# Mutating a minibinder against a cyanobacterial PAC domain-containing protein

The target is a PAC domain-containing protein from Cyanobacteriota.

Target sequence: MTSIVKDKSIFHHQATEAEIERYKGLLQTLSDAVDAKVSYVDKNQRYQFVNKQYEHWYETTADQLVGKTVHELMGEEYQQVKPYVESALSGQEVRYDCSLNFTDGQQRYLRITHIPHVSGSGEVVGIFVVCVDITEHKCLEEQLEQLKATEA

Starting binder: SRAEELVDEMARDPERSPEIARELRRELERMYREGRPIEGAETAAFFIRLFARRYADLPLTPEGLAAARRQ

A model of the two together, with the target as the first chain:
Amino acid sequence: MTSIVKDKSIFHHQATEAEIERYKGLLQTLSDAVDAKVSYVDKNQRYQFVNKQYEHWYETTADQLVGKTVHELMGEEYQQVKPYVESALSGQEVRYDCSLNFTDGQQRYLRITHIPHVSGSGEVVGIFVVCVDITEHKCLEEQLEQLKATEA
Amino acid sequence: SRAEELVDEMARDPERSPEIARELRRELERMYREGRPIEGAETAAFFIRLFARRYADLPLTPEGLAAARRQ
């Protein structure tokens, strides 16, 4: 009952190996609870963590994705996100929409948020990435705009 | 919000973290099931932002993990 809660000194606490695994497990559990791709890349843009939605999207396992760079995973589509990734690595949280073209001609829209991982020393050591498929939302918006233009 | 309260409770009582995490997961699943994709994106970003702030010193890279293990 008398647990001591550290309010501001968490930044200086050296986590035990068990605590590290517990918090990584927490990240996995929380990120898998939302219908979103969630990942972490280090400052060299290499994936260190991906959630279940990444496995579904790329039809492979997390083990095959961890270690790749954002550029290696996205290929030519990387150019759309490159300036935003670089801005996030400089310490700026960014949110943007991008479109992806699939080989079957389908276009998908993603809303992407990059959240800098800033250490207690103030160094940006990586980025948390949240990516949501908003294709249906975009299609509905376009259909509503078409209907409004027709009725006018 | 309830999710913000749960994250704060985790900070105040680390020994209850597994119990609180299960409750937070249920709350997130409920919110996401009831939300639209845009609301889901905002919800996910909110929780990850809280996680990033709360656990800023968590070693998420092999280098950071190796350094922590040497302690």
């Amino acid at each position: 009952m008398t647990s001591i809660v550290k309010d501001k000194s968490i930044f200086h606490h050296q986590a035990t190996e068990a605590e590290i695994e517990r918090y990584k497990g927490l990240l996995q559990t929380l990120s898998d609870a939302v219908d979103a791709k969630v990942s972490y890349v280090d400052k060299n843009q290499r994936y260190q963590f991906v959630n279940k939605q990444y496995e579904h999207w790329y039809e492979t396992t997390a083990d095959q994705l961890v270690g790749k760079t954002v550029h290696e995973l996205m290929g030519e589509e990387y150019q759309q996100v490159k300036p935003y990734v670089e801005s996030a690595l400089s310490g700026q949280e960014v949110r943007y929409d991008c479109s992806l073209n699939f080989t079957d001609g389908q276009q998908r829209y993603l809303r992407i948020t990059h959240i800098p991982h800033v250490s207690g020393s103030g160094e940006v050591v990586g980025i948390f990435v949240v990516c949501v498929d908003i294709t249906e939302h975009k299609c509905l918006e376009e259909q509503l705009e078409q209907l409004k233009a027709t009725e006018a | 919000s309830r999710a913000e309260e749960l994250v704060d409770e985790m900070a105040r009582d680390p020994e209850r973290s597994p119990e609180i995490a299960r409750e937070l997961r249920r709350e997130l699943e409920r919110m996401y099931r009831e939300g639209r994709p845009i609301e889901g994106a905002e919800t996910a970003a909110f929780f990850i932002r809280l996680f990033a702030r709360r656990y800023a010193d968590l070693p998420l890279t092999p280098e950071g993990l190796a350094a922590a293990r040497r302690q």

Every structure and outcome here is a computational prediction, and none comes from an experiment.

## Trial 1: Pro14Leu + Ala21Leu + Ala52Val + Pro59Tyr

Q: In the starting binder, the first parent, Pro14 grazes target Arg22 and Tyr23, and Ala21 grazes target Leu26. Ala52 meets target Phe128, and loop residue Pro59 meets target Ile20. What does enlarging them all do?

A: Predicted affinity decreases, so the parent stays. The mutant cannot be placed reliably on the target, which leaves the cause unresolved.

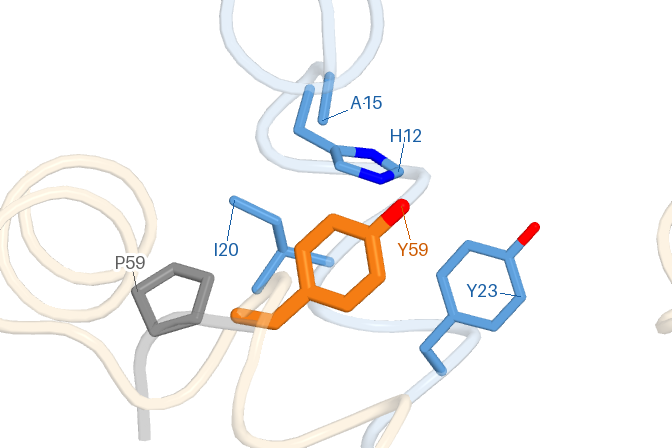
Pro59Tyr with target His12, Ala15, Ile20 and Tyr23, showing the old side chain in gray, the new in orange and the target in blue. Only one of the repeated predictions is pictured each time, with dashes for its possible hydrogen bonds; the discussion ignores those that don't recur across predictions.

## Trial 2: Tyr55Glu + Leu60Met + Arg69Gln

Q: Binder Tyr55 rests on target Tyr23, Leu60 sits among target Lys24, Tyr40, His117 and Phe128, and Arg69 brushes target Glu17. How do the replacements fare?

A: They rank lower and are dropped. The binding geometry is again uncertain, so no contact can be blamed.

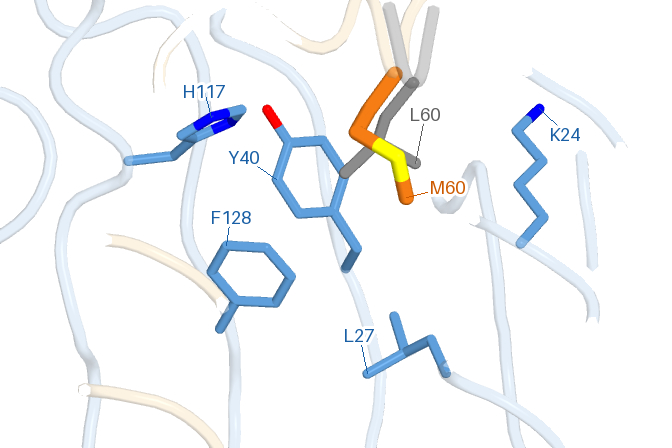
Leu60Met with target Lys24, Leu27, Tyr40, His117 and Phe128.

## Trial 3: Phe51Leu

Q: Phe51, in binder helix 3, lies against target Leu26, Leu27 and Phe128. What happens with leucine?

A: Computed binding goes up sharply, making this the parent. Leu51 meets target Tyr23, while binder Leu28 gains target Val34 and binder Tyr32 hydrogen-bonds to target Gln53. Some helix 3 contacts disappear, so the smaller side chain probably lets the binder settle differently.

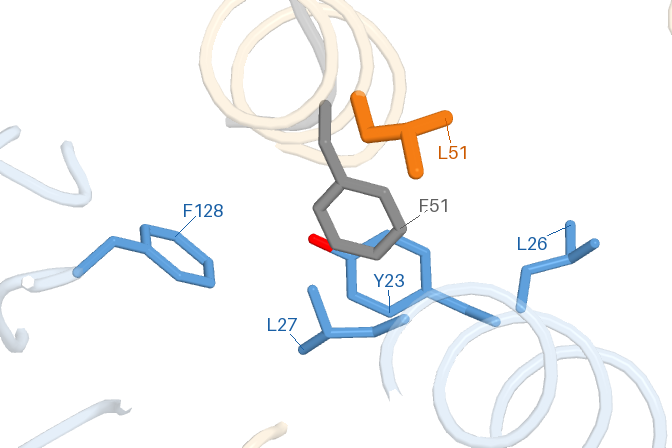
Phe51Leu with target Tyr23, Leu26, Leu27 and Phe128.

## Trial 4: Ala44Met + Ala45Met + Leu58Phe

Q: In helix 3, Ala44 touches target Val34 and Ala45 skims target Ile115 and Val130. Loop residue Leu58 contacts target Ala15, Ile20 and Tyr23. Is there room for more bulk?

A: Predicted affinity increases, and all three carry forward. Met44 reaches target Leu30, Ser31 and Val34, Met45 covers target Thr113, Ile115 and Val130, and Phe58 keeps Ala15 and Ile20. The flexible methionines plausibly fill hydrophobic space, though no mutation is tested alone.

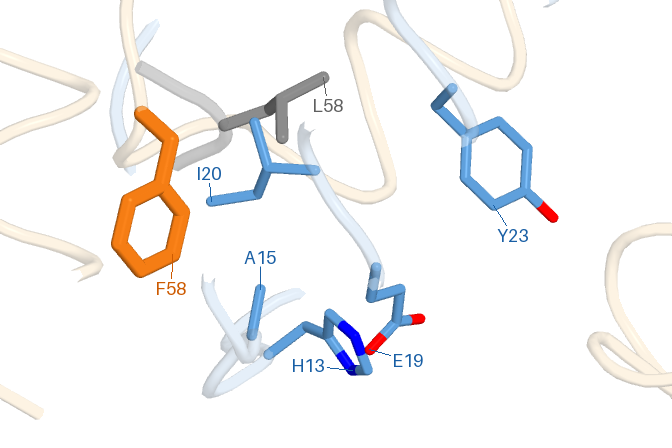
Leu58Phe with target His13, Ala15, Glu19, Ile20 and Tyr23.

## Trial 5: Glu29Arg + Pro37Asp + Thr43Val

Q: Binder Glu29 brushes target Ala33, Pro37 meets target Asp35 and Val132, and Thr43 has no lasting partner. Do these mutations matter?

A: The rank hardly moves, so the parent stays. Arg29 leans on target Ala33, Asp37 sits near the like-charged target Asp35, and Val43 remains unengaged. Small gains and costs may cancel.

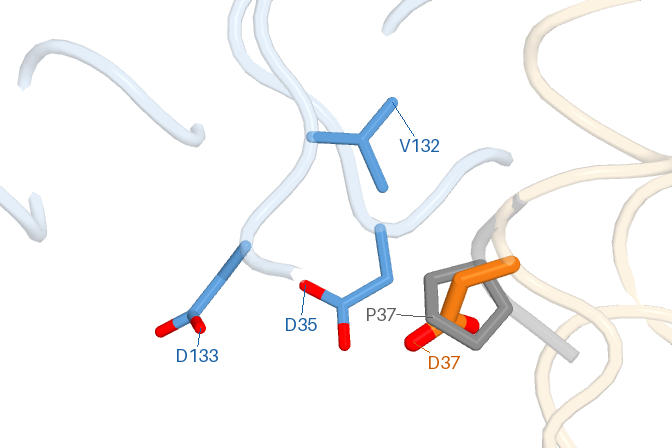
Pro37Asp with target Asp35, Val132 and Asp133.

## Trial 6: Tyr32Arg

Q: Tyr32, in helix 2, covers target Val34 and Asp35 and hydrogen-bonds to target Gln53. What does arginine do here?

A: Computed binding holds level, and tyrosine stays. Arg32 bonds to the backbone of target Asp32 and contacts target Ala33 and Asp35, apparently an even trade.

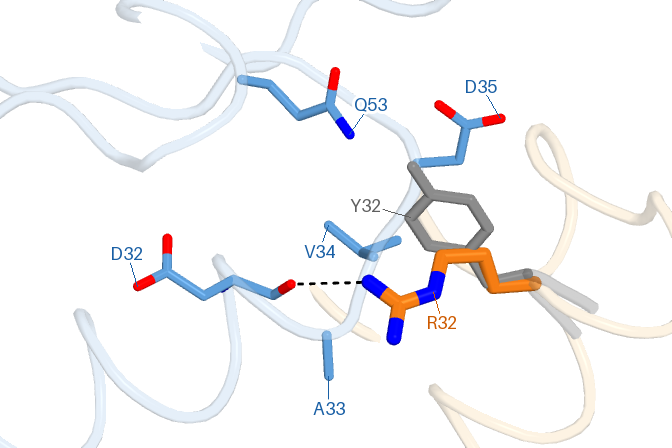
Tyr32Arg with target Asp32, Ala33, Val34, Asp35 and Gln53.

## Trial 7: Arg53Tyr

Q: Arg53, late in helix 3, touches target Phe11. What does an aromatic ring change?

A: Predicted affinity is about the same, and the parent stands. Tyr53 adds target Ile4, but this stretch near the target's N-terminus seems to offer little.

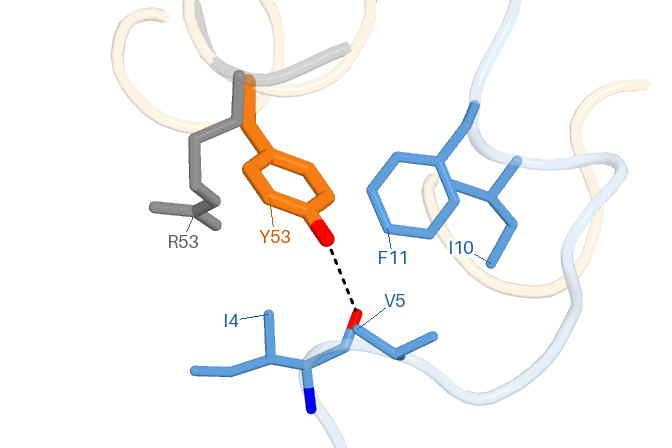
Arg53Tyr with target Ile4, Val5, Ile10 and Phe11.

## Trial 8: Pro37Asp + Phe46Lys + Ile48Ala + Phe58Tyr

Q: Binder Pro37 meets target Asp35 and Val132, Phe46 has no steady partner, Ile48 contacts target Ile115 and Phe128, and Phe58 contacts target Ala15 and Ile20. How does this set compare?

A: It ranks higher and becomes the parent. Asp37 again neighbors target Asp35, Lys46 stays free, Ala48 keeps Phe128, and Tyr58 keeps both partners. Binder Ala52 and Ala56 now engage target His117. A smaller residue 48 may let helix 3 approach the target's strands, but the credit cannot be divided.

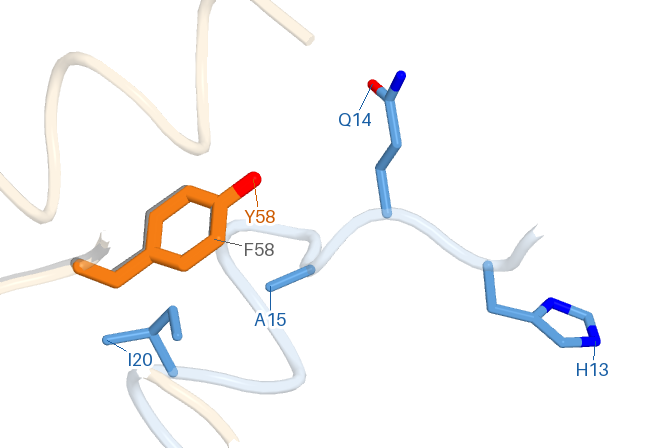
Phe58Tyr with target His13, Gln14, Ala15 and Ile20.

## Trial 9: Leu24Ile + Ile38Met + Tyr55Glu

Q: Binder Leu24 touches target Leu30, and Ile38 grazes target Val132. Tyr55 lies against target Ala15, Ile20 and Tyr23, its backbone bonded to target His117. What follows from replacing them?

A: Computed binding goes down steeply, and the set is discarded. Ile24 keeps Leu30 and Met38 contacts Val132, but Glu55 merely brushes target Phe11. Putting a charge where a ring covered nonpolar surface is the likeliest cause.

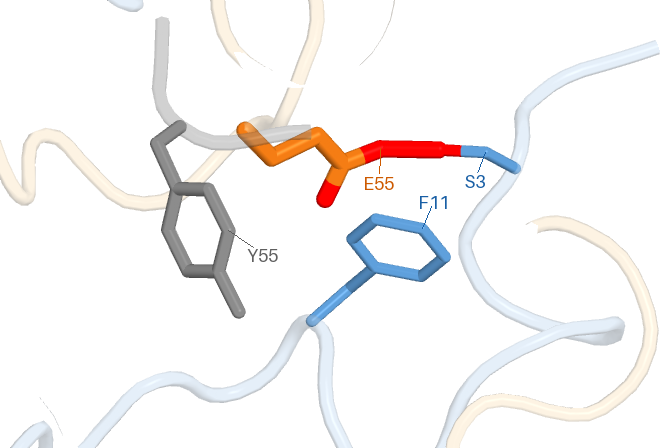
Tyr55Glu with target Ser3 and Phe11, the old binder overlaid on the new pose.

## Trial 10: Arg49His

Q: Arg49, in helix 3, forms a salt bridge with target Glu93, touches target Ile115 and lies near the positive target Arg95. How does histidine compare?

A: The two rank alike, so arginine remains. His49 hydrogen-bonds to Glu93 and keeps Ile115. Relief from repulsion may offset the lost salt bridge.

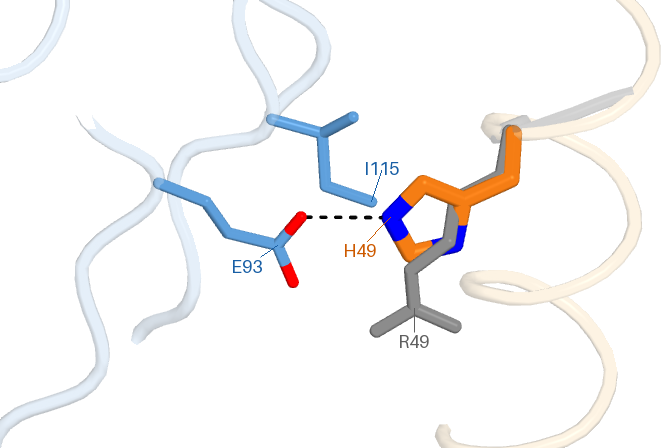
Arg49His with target Glu93 and Ile115.

## Trial 11: Leu28Val + Ala48Gly + Tyr55Met + Tyr58Met

Q: Binder Leu28 spans target Leu30, Ala33 and Val34, and Ala48 meets target Phe128. Tyr55 and Tyr58 share target Ala15 and Ile20, with Tyr55 also on Tyr23. What do slimmer residues do?

A: Predicted affinity decreases greatly, leaving the parent in place. Val28 keeps only Ala33, Gly48 scarcely reaches Phe128, Met55 retains just its backbone bond to target His117, and Met58 loses Ala15. Thinner hydrophobic packing probably explains it, and glycine may also destabilize the helix.

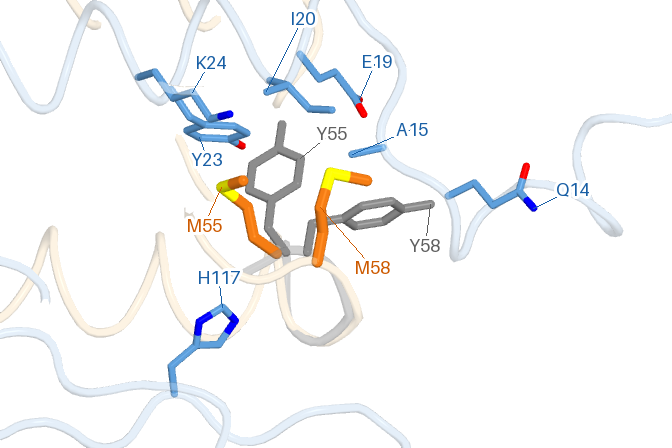
Tyr55Met + Tyr58Met with target Gln14, Ala15, Glu19, Ile20, Tyr23, Lys24 and His117.

## Trial 12: Asp57Ser

Q: Asp57, in the binder's loop, hydrogen-bonds to the backbone of target Gly120. Can serine stand in?

A: This mutant ranks lower and is dropped. Ser57 finds no stable partner, binder Ala56 loses its bond to target His117, and Tyr58 leaves target Ala15. Aspartate appears to anchor the surrounding loop.

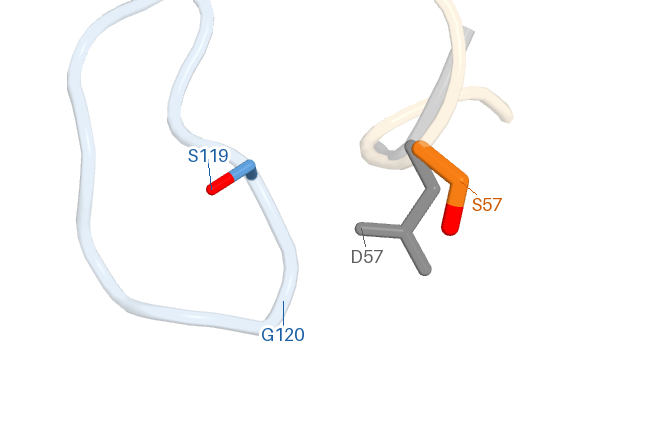
Asp57Ser with target Ser119 and Gly120.

## Trial 13: Ser17Leu + Tyr32Arg + Glu42Ile + Ala56Arg

Q: Binder Ser17 hydrogen-bonds to target Tyr23, Tyr32 covers target Val34 and Asp35, and Glu42 pairs with target Arg95. Ala56 touches target Ser119 and bonds through its backbone to His117. What is these mutations' net effect?

A: Computed binding changes little, and none is kept. Leu17 contacts target Arg22, Tyr23 and Leu26, while Arg32 and Arg56 bond to target backbone at Asp32 and at Val118 and Ser119, respectively. These gains may balance the salt bridge that Ile42 gives up.

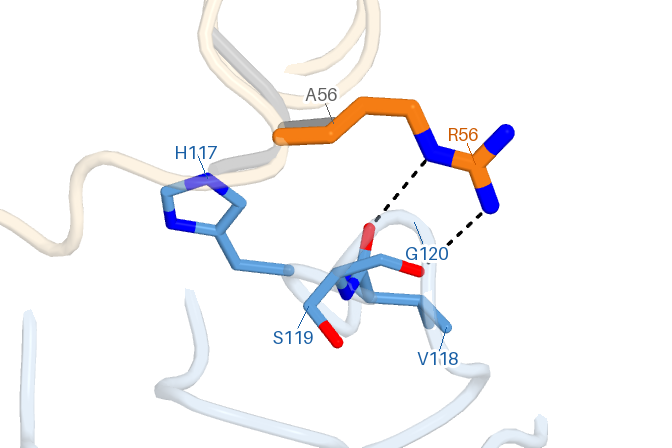
Ala56Arg with target His117, Val118, Ser119 and Gly120.

## Trial 14: Ser17Phe + Tyr55Trp + Ala56Phe

Q: Binder Ser17 bonds to target Tyr23, Tyr55 contacts target Ala15, Ile20 and Tyr23, and both Tyr55 and Ala56 bond to target His117. How do larger aromatics fare?

A: They rank far lower, so the parent stays. Phe17 contacts target Arg22, Tyr23 and Leu26, and Phe56 reaches Ile20, but Trp55 keeps only Tyr23. Binder Asp57 loses target Gly120, suggesting that the bulk displaces the loop.

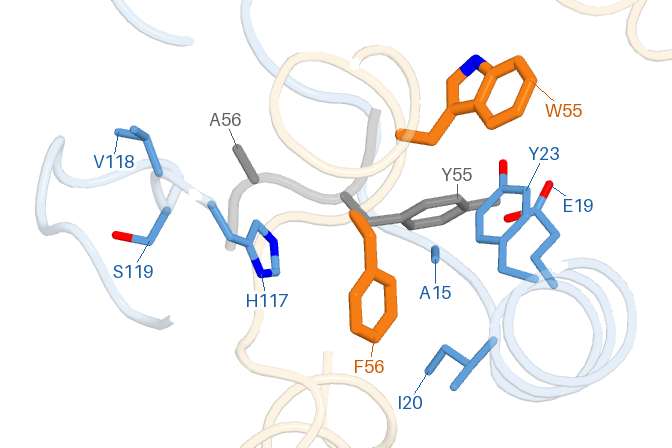
Tyr55Trp + Ala56Phe with target Ala15, Glu19, Ile20, Tyr23, His117, Val118 and Ser119.

## Trial 15: Glu29Asn

Q: Glu29, in helix 2, only skims target Ala33. Does its charge matter?

A: Predicted affinity is essentially unchanged, and glutamate stays. Asn29 makes the same faint contact, consistent with a peripheral position.

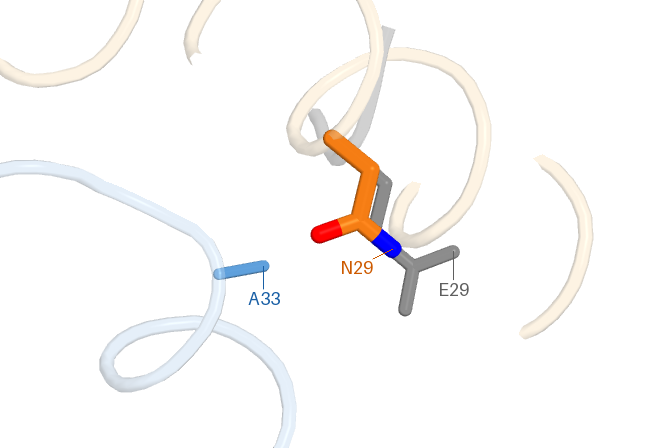
Glu29Asn with target Ala33.

## Trial 16: Asp37Thr + Ile38Val + Phe47Leu + Thr61Ile

Q: Binder Asp37 neighbors target Asp35, Ile38 grazes target Val132, Phe47 covers target Leu26, Leu27 and Leu30, and Thr61 meets target Gln48. Where does this combination land?

A: Computed binding goes down, and the parent is retained. Thr37 hydrogen-bonds to Asp35 and Ile61 adds target Tyr40 and Phe49, but Val38 disengages and Leu47 keeps only Leu30. Uncovering the target's leucines may outweigh the gains.

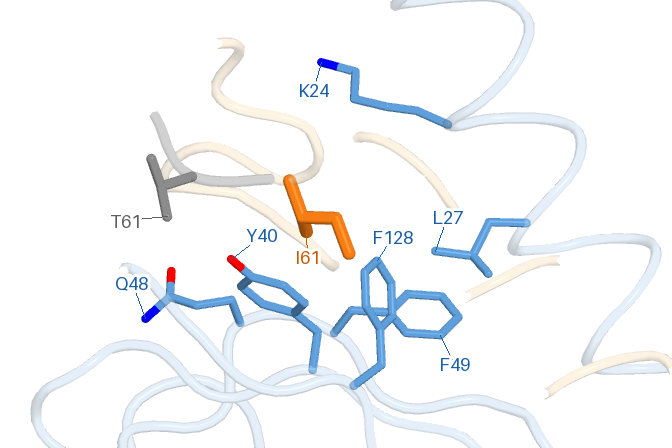
Thr61Ile with target Lys24, Leu27, Tyr40, Gln48, Phe49 and Phe128, the old binder overlaid on the new pose.

## The final design

The best design comes from trial 8 and ranks far above the start, with a confidently predicted interface. It carries Pro37Asp + Ala44Met + Ala45Met + Phe46Lys + Ile48Ala + Phe51Leu + Leu58Tyr.

Final binder: SRAEELVDEMARDPERSPEIARELRRELERMYREGRDIEGAETMMKFARLLARRYADYPLTPEGLAAARRQ

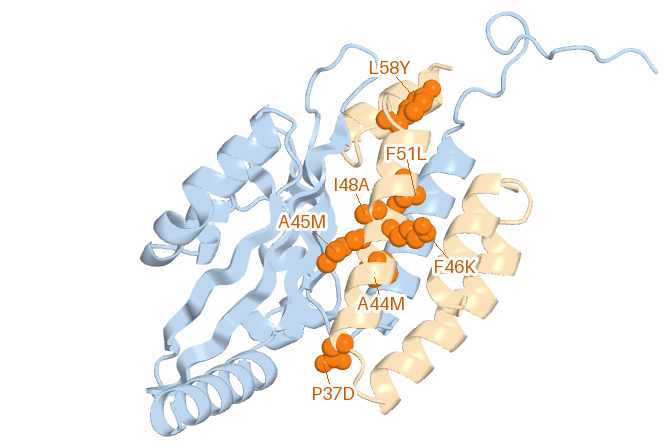
The final complex, with the target pale blue, the binder pale orange and side chains that differ from the start as orange spheres.

## What this target wants

The predictions favor hydrophobic side chains sized to the target's helix at Tyr23 to Leu30 and its strands at Ile115, Phe128 and Val130. Leucine at binder position 51 has the clearest support. Evidence from combined mutations favors Leu28, long Met44 and Met45, aromatic Phe47 and small Ala48.

In the binder's loop, the predictions favor Tyr55 and Tyr58 over target Ala15 and Ile20, backbone bonds to target His117, and Asp57 bonded to target Gly120. Binder positions 29, 32, 49 and 53 tolerate the alternatives tried.

The predictions argue against serine at 57 and, less directly, against shrinking Leu28, Phe47 or Ala48 or replacing Tyr55. Every design lacking that tyrosine ranks lower, although each also carries other mutations.